# Reading a minibinder interface, side chain by side chain

The surface covered by this binder is a patchwork of helices, strands and loops, where aromatic and other greasy side chains lie beside acidic ones. It belongs to an Activator of Hsp90 ATPase homologue 1/2-like C-terminal domain-containing protein from Actinomycetes, and the sequence may represent just one domain. All structures and binding outcomes here come from a computer model, and none is measured.

Target sequence: MTPSPTGRRETRDGHDSIVLDRTFRAPIESVWAAVTESDRLERWIGTWTGDPTSGSVLFRMNAEGDDTKPETFTIHECVPPRRITLTSQVVGEENVWHFVLELTEADGTTTLTFSQSVPDAEVATGVGPGWEYYLDRLVAAETGADVAALDFGDYHPAQSDHYRALFA

Starting design, a 63-residue minibinder: DEDLNLTPEEKAALINMARNFGPWYLRYIRKKLREDGKGTSEDDIIRYLLREYPEYVRRVLRR

In silico complex, binder last:
């Protein structure tokens, strides 16, 4: 089964970005915990260590990645439970990625709007399908569905043309 | 063939390029290489990048 791509292109905080939405039948505080607390993140993507009050944390993807290098996530704005802005940098590397996560709640439904900066179409062909996959893992974890049933190979390269076209 | 005689710094830049596609992307490349009966060394990954993203590699290595 090949999932349909959902992401769009927007400028977010001055950064050319891919933007993806997901909805949850859950309180905003529960979704906020799922995207900010290390033990909740572990269910779908990875963990972090360190003291967030220092302004940054060290993030590692779960053991699914053989070459997972830690990434420093610097926290620029945190307004629980509605908004967090972050930059990430793989330790020892020059590129910096900008993220915005926003939550809104209406009538028992919470919407996550997730964005990551991308510099060009080629990067979008990788990170776009990747975030489709990981955000679907988040939804599965939060609904009690089988996270392990999701396969990255169903997303990439099948969705890459969508993301390349956004940057055409 | 553009990965011949690459310095360690140039090789590191290309591996970093692959991570720019997402931290999951090196795992994907290794899976594709294994499916094709190839090794999964750093040089094998670099050859994959040269084949699949030749213009992007040239941009990264513009020095």
């Amino acid at each position: 089964m090949t999932p349909s791509p959902t992401g769009r292109r927007e400028t977010r905080d001055g950064h050319d970005s891919i933007v993806l939405d997901r909805t949850f039948r859950a309180p905003i505080e529960s979704v906020w915990a799922a995207v900010t607390e290390s033990d909740r993140l572990e269910r779908w993507i990875g963990t972090w260590t360190g003291d967030p009050t220092s302004g940054s944390v060290l993030f590692r993807m779960n053991a699914e990645g053989d070459d997972t290098k830690p990434e420093t996530f610097t926290i620029h704005e945190c307004v629980p439970p509605r908004r967090i802005t972050l930059t990430s940098q793989v330790v020892g590397e020059e590129n910096v990625w900008h993220f915005v996560l926003e939550l809104t709640e209406a009538d028992g439904t919470t919407t996550l709007t997730f964005s990551q900066s991308v510099p060009d179409a080629e990067v979008a062909t990788g990170v776009g399908p990747g975030w489709e996959y990981y955000l679907d893992r988040l939804v599965a974890a939060e609904t009690g569905a089988d996270v392990a049933a999701l396969d990255f190979g169903d997303y990439h390269p099948a969705q890459s043309d969508h993301y390349r076209a956004l940057f055409a | 063939d553009e990965d011949l005689n690459l310095t360690p710094e140039e090789k590191a830049a290309l591996i970093n390029m692959a991570r720019n596609f997402g931290p999951w992307y090196l795992r994907y490349i290794r899976k594709k290489l294994r499916e094709d009966g190839k090794g999964t060394s750093e040089d094998d990954i670099i050859r994959y990048l040269l084949r699949e993203y030749p213009e992007y590699v040239r941009r990264v290595l513009r020095r």

The starting binder makes contact mainly through its first two helices, with W24 resting against the target's M61, G130, W131, Y134 and F152. Throughout, residues numbered below 60 are the binder's, and all others mentioned are the target's. Each candidate is made from the best design so far and compared with it.

## Candidate 1: R27M

Q: R27, in the binder's second helix, lies against target E64 and hydrogen bonds to Y134. What happens with methionine there?

A: The candidate outperforms the start by a wide margin in silico, and R27M is kept. M27 settles against A63 and T68, while the binder's R30 gains a hydrogen bond to the backbone of D67 and R34 forms a salt bridge with its side chain. A flexible, nonpolar residue probably fits this target loop better, letting the neighboring arginines engage.

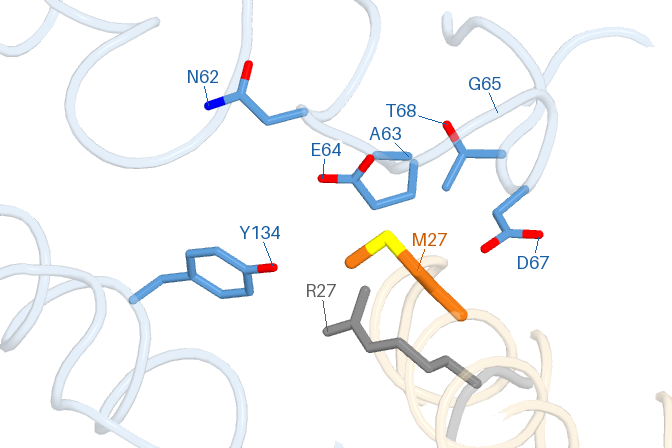
R27M near target A63, E64, T68 and Y134, with the old side chain gray, the new one orange and the target's residues blue. Dashes in these pictures mark polar contacts in a single prediction; the text counts only contacts that most of the models share.

## Candidate 2: N20K

Q: N20, in the first helix, hydrogen bonds to target N95 and touches W97 and V123. How does lysine compare?

A: It outperforms asparagine in silico and joins the best design so far. K20 touches the same residues without the hydrogen bond, and Y25 gains a hydrogen bond to target H156. Lysine's long hydrocarbon stem may suit the tryptophan and valine, and its charge may complement the nearby E93.

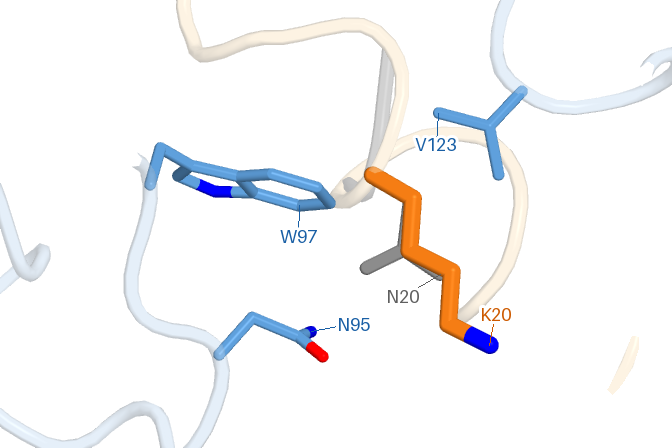
N20K beside target N95, W97 and V123.

## Candidate 3: Y25I

Q: Y25, in the second helix, rests on target F152 and H156 and hydrogen bonds to the histidine. What does isoleucine do here?

A: In silico, it underperforms badly, and the model cannot place the binder with confidence. There are no new contacts to read, but isoleucine lacks both the flat ring and the hydroxyl, and either could matter beside H156.

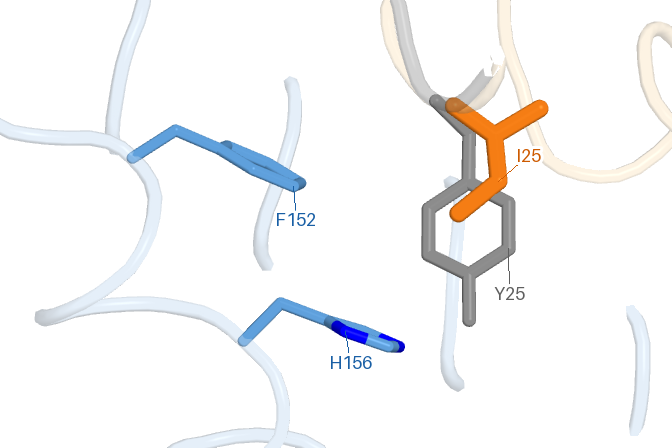
Y25I beside target F152 and H156.

## Candidate 4: R34H

Q: Further along the second helix, R34 forms a salt bridge with target D67. How does histidine fare?

A: R34H falls far behind, underperforming in silico. H34 makes no lasting contact with the target, and M27 loses touch with A63. Histidine is shorter and mostly uncharged at neutral pH, so it likely cannot hold the acidic loop as arginine does.

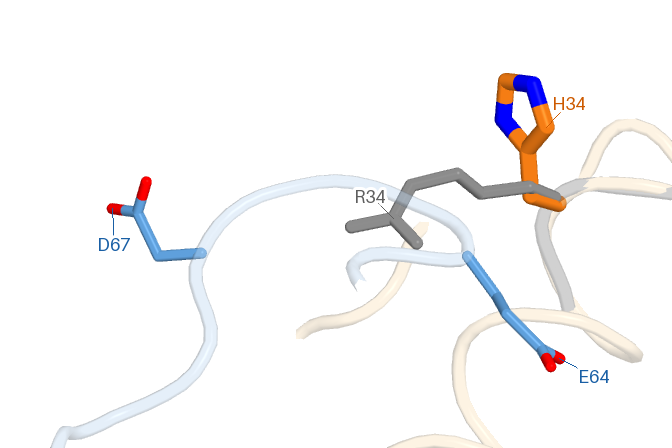
R34H near target E64 and D67.

## Candidate 5: K20N/Y25I/V57S

Q: K20 lies against target N95, W97 and V123, Y25 meets F152 and H156, and V57 in the fourth helix has no regular partner. What follows from replacing all three?

A: The combination underperforms heavily in silico and yields no reliable binding arrangement. Y25I alone does the same, so it could be enough to explain this, though the effects of the other replacements cannot be separated.

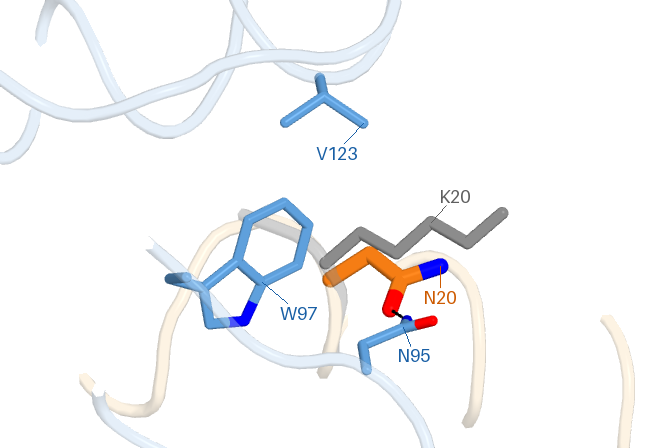
K20N, one of this candidate's replacements, beside target N95, W97 and V123.

## Candidate 6: F21L

Q: F21, in the first helix, covers V123 and G126 on a target helix. What is the effect of leucine?

A: A large drop: the candidate underperforms in silico. L21 keeps those contacts, and its backbone hydrogen bonds to that of V127. W24 gains a hydrogen bond to the G126 backbone and a contact with V127, but Y25 loses F152 and its hydrogen bond to H156. These mixed changes do not clearly explain the drop, though branched leucine may fit the helix surface less well.

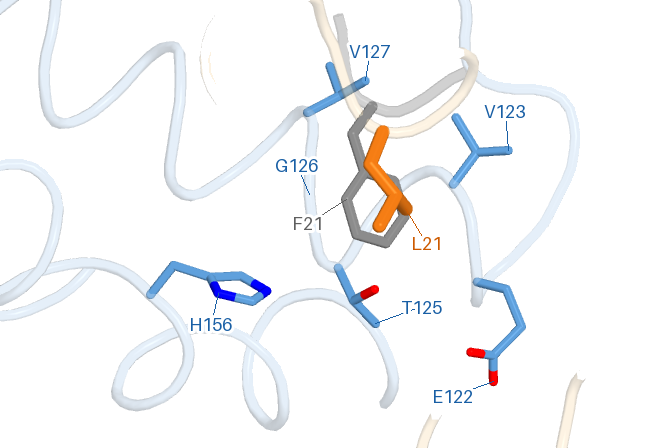
F21L beside target V123, G126 and V127.

## Candidate 7: N16R/F21M/D44N

Q: F21 sits on target V123 and G126, while N16 in the first helix and D44 in the third have no consistent target contact. How do these replacements do together?

A: Together they outperform the best design so far in silico, and all three are carried forward. M21 touches T125 as well as V123 and G126, while R16 and N44 find no steady partners. W24 gains the same contacts as with F21L, so those alone cannot explain the improvement, and Y25 again loses its hydrogen bond.

Unbranched methionine may follow the target helix more closely. However, the other two replacements make the binder more positive, which could suit this acidic surface, so no single one earns the credit.

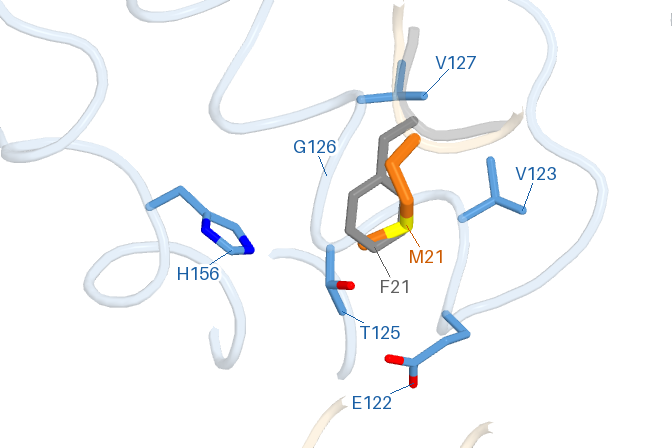
F21M, one of this candidate's replacements, beside target V123, T125 and G126.

## Candidate 8: E2P/N5D/K20N

Q: E2 and N5 sit in the binder's opening loop without stable target contacts, and K20 touches N95, W97 and V123. What comes of changing the three at once?

A: This candidate underperforms by a long way in silico. P2 and D5 still have no partners. N20 hydrogen bonds to N95 but leaves W97 and V123, and M21 loses V123 and T125. The losses cluster around position 20, suggesting K20N as the cause without isolating it.

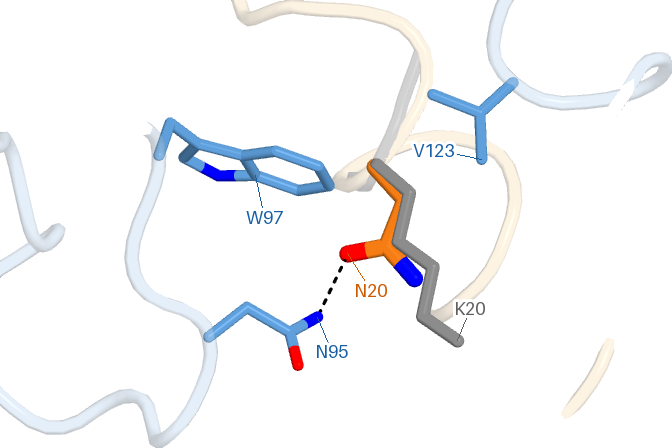
K20N from this combination, with target N95, W97 and V123.

## Candidate 9: K20N

Q: What if only K20, with its contacts to target N95, W97 and V123, is changed to asparagine?

A: On its own, K20N strongly underperforms in silico. Again N20 offers just a hydrogen bond to N95, and M21 slips off V123. This replacement is therefore sufficient for a large loss, and the hydrogen bond seems a poor trade for lysine's length and charge.

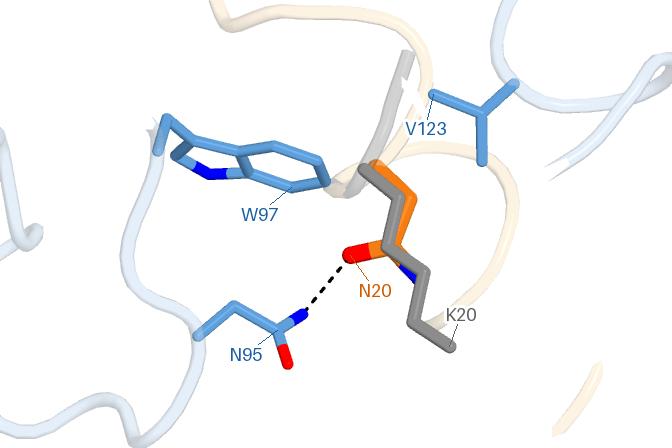
K20N alone, beside target N95, W97 and V123.

## Candidate 10: Y25N

Q: In the best design so far, Y25 leans on target H156 without a hydrogen bond. How does asparagine perform in its place?

A: It underperforms severely in silico, leaving the binder's position uncertain. Asparagine can form hydrogen bonds but offers little surface, which suggests that tyrosine's value lies largely in its broad ring.

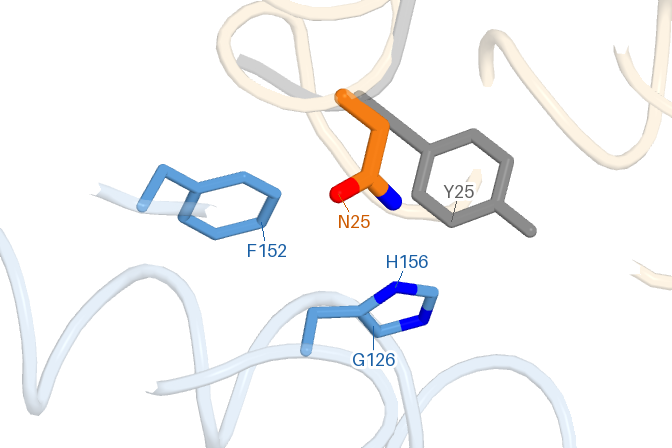
Y25N near target G126, F152 and H156.

## Candidate 11: K20D

Q: K20 carries a positive charge over target N95, W97 and V123. What happens when aspartate reverses it?

A: The result is far poorer, with K20D underperforming in silico. D20 hydrogen bonds to N95 and touches W97, but it sits close to the negative E93, and M21 loses V123 and T125. New contacts elsewhere, including a salt bridge from K31 to target D151, do not compensate. Charge repulsion and shorter reach probably both contribute.

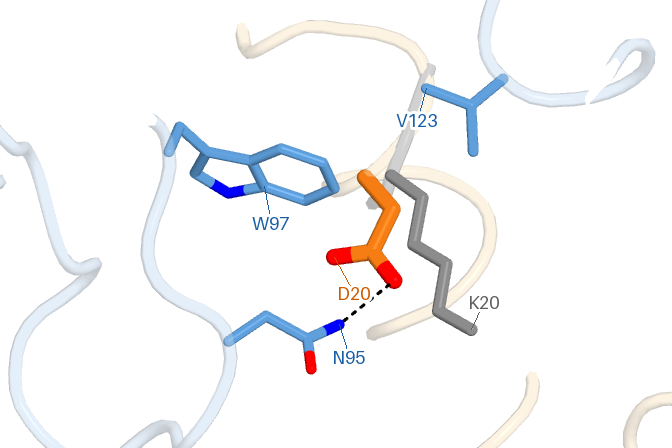
K20D beside target N95, W97 and V123.

## Candidate 12: M27Y

Q: M27 nestles against A63 and T68 in the target's loop. How does tyrosine do there?

A: Tyrosine underperforms methionine substantially in silico. Y27 keeps both contacts and adds D67, yet M21 loses V123 and T125, and W24 loses its hydrogen bond to the G126 backbone. The rigid ring may nudge the binder out of position, gaining contact locally at a cost along the target helix.

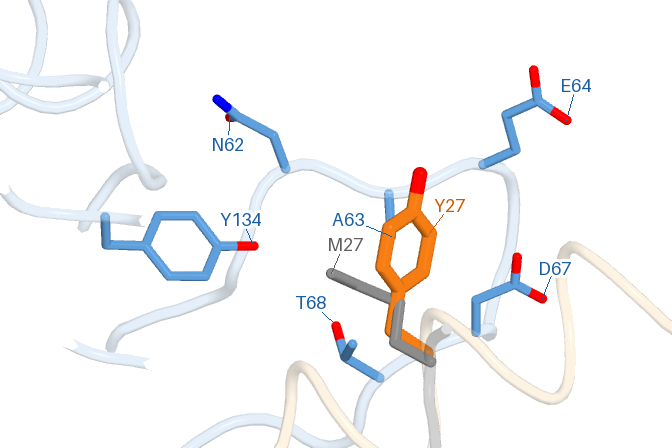
M27Y beside target A63, D67 and T68.

## Candidate 13: M27A

Q: What about alanine in place of M27, the partner of target A63 and T68?

A: M27A underperforms in silico, though less severely than M27Y. A27 no longer holds any target contact, M21 loses T125, and W24 loses its hydrogen bond to G126. Methionine thus appears to do more than remove arginine: it fills a space that alanine leaves open.

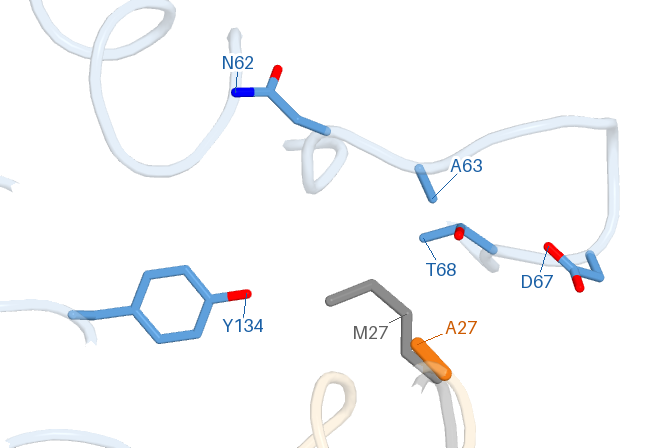
M27A near target A63 and T68.

## Candidate 14: K20F

Q: K20 spans target N95, W97 and V123. What does an aromatic side chain make of that spot?

A: In silico, the phenylalanine candidate underperforms by a large margin. F20 touches only V123, while M21 loses that residue and R59 loses target E122. Greasiness alone seems insufficient here, and lysine's flexibility, its charge or both probably matter.

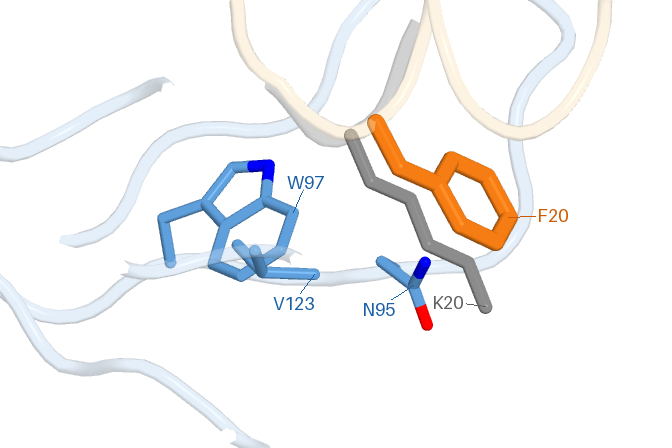
K20F near target N95, W97 and V123.

## Candidate 15: E2P/K20N/K38I

Q: The binder's loop residues E2 and K38 have no regular target partners, whereas K20 contacts N95, W97 and V123. How does this trio of replacements fare?

A: It greatly underperforms in silico. Neither P2 nor I38 engages the target, and N20 has only its hydrogen bond to N95. M17 picks up V123, but M21 loses V123 and T125. The pattern resembles K20N alone, with no sign of rescue from the loops.

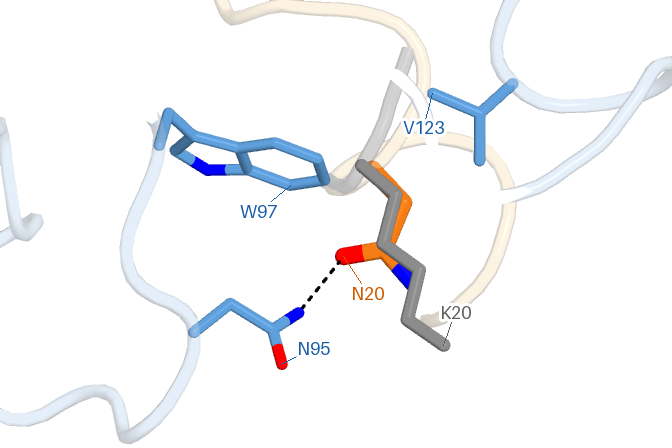
K20N within this trio, beside target N95, W97 and V123.

## Candidate 16: E2P/K20N/Y25I

Q: E2 has no steady partner, K20 meets target N95, W97 and V123, and Y25 rests on H156. What is the outcome of replacing them together?

A: The candidate underperforms in silico, but less sharply than K20N alone. P2 remains unengaged, N20 hydrogen bonds to N95 and touches W97, and I25 meets G126, F152 and H156. Y53 and Y56 gain hydrogen bonds to target H156 and T125, respectively, while M21 loses V123 and T125 and M27 loses A63.

Isoleucine can evidently be accommodated in this setting, perhaps through a shift of the binder. The contacts do not settle why two individually costly replacements cost less in this combination.

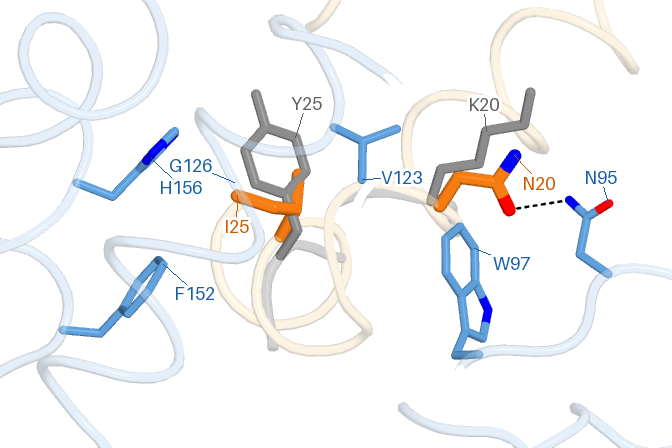
K20N and Y25I with target N95, W97, V123, G126, F152 and H156.

## Candidate 17: M21N/Y25T/Y28M

Q: M21 covers target V123, T125 and G126, Y25 touches H156, and Y28 lies on F152 and G153. What happens when all three change?

A: The design underperforms drastically in silico, and no trustworthy complex emerges. Removing two rings and making position 21 polar probably strips away too much nonpolar surface, but the loss cannot be assigned to any one replacement.

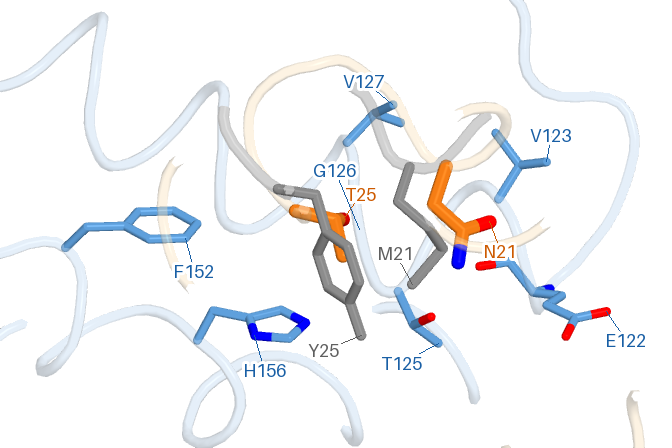
M21N and Y25T near target V123, T125, G126, F152 and H156.

## Candidate 18: Y56Q

Q: Y56, in the fourth helix, has no persistent target contact in the best design so far. What does glutamine change?

A: Y56Q underperforms in silico, and the gap is wide. Q56 only grazes target E122 and R164, and M21 loses V123. Direct contacts explain little here, although tyrosine might support the binder's own fold or the placement of its first helix.

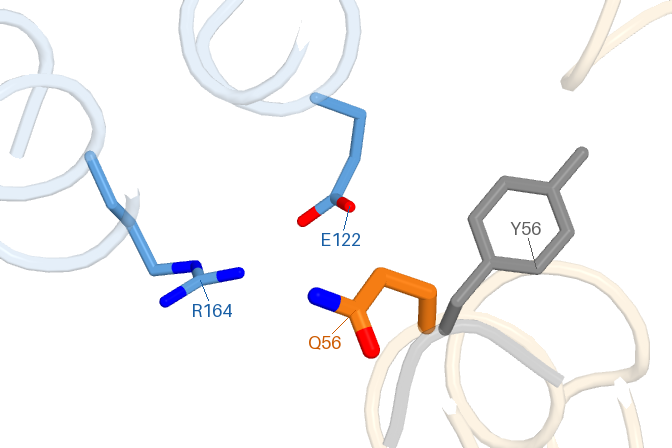
Y56Q near target E122 and R164.

## Candidate 19: P23D

Q: P23, early in the second helix, sits against target M61. How does aspartate compare?

A: Aspartate underperforms proline in silico. D23 still touches M61 but brings a negative charge close to target E71. Repulsion is a likely cause, and proline's rigidity may also help shape the start of the helix.

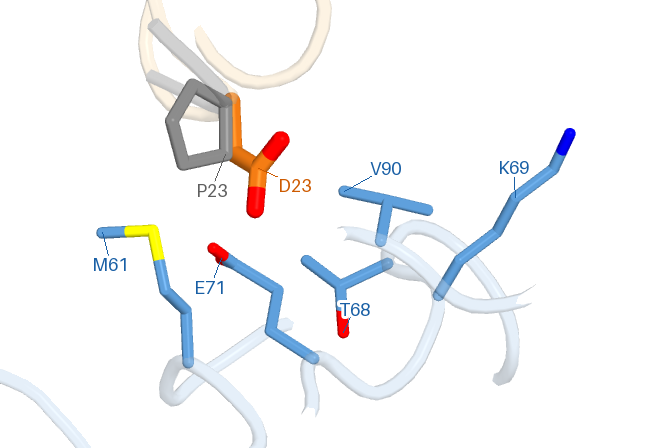
P23D beside target M61 and E71.

## What this target wants from a binder

The best design overall is candidate 7, which carries N16R/N20K/F21M/R27M/D44N. It far outperforms the start in silico, and its interface is predicted with confidence.

Final sequence: DEDLNLTPEEKAALIRMARKMGPWYLMYIRKKLREDGKGTSEDNIIRYLLREYPEYVRRVLRR

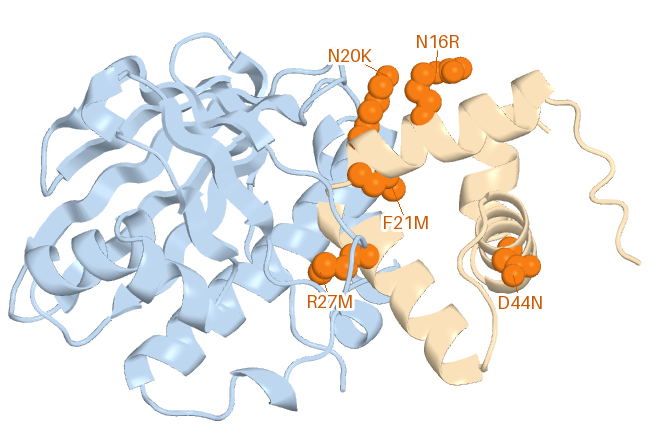
The whole final complex, with the target pale blue, the binder pale orange and the side chains that differ from the start as orange spheres.

The predictions favor a nonpolar and aromatic center. W24 lies against the target's V127, G130, W131, Y134 and F152 and hydrogen bonds to the G126 backbone, although it is never varied. Beside it, tyrosine is preferred at position 25 against H156, and Y28 covers F152 and G153. Flexible methionine is favored at position 27, against A63 and T68. The best design also has methionine at 21, along V123, T125 and G126, though that replacement is tested only in combination.

Around this center, the predictions favor long, positive side chains: lysine at 20, over N95, W97 and V123, and arginine at 34, paired with D67. R19 and R30 also meet acidic residues, E93 and D67.

They disfavor acids at positions 20 and 23, asparagine or phenylalanine at 20, leucine at 21, smaller side chains at 25, histidine at 34, and arginine, tyrosine or alanine at 27. They also favor keeping Y56, a reminder that a residue with no steady target contact can still matter to predicted binding.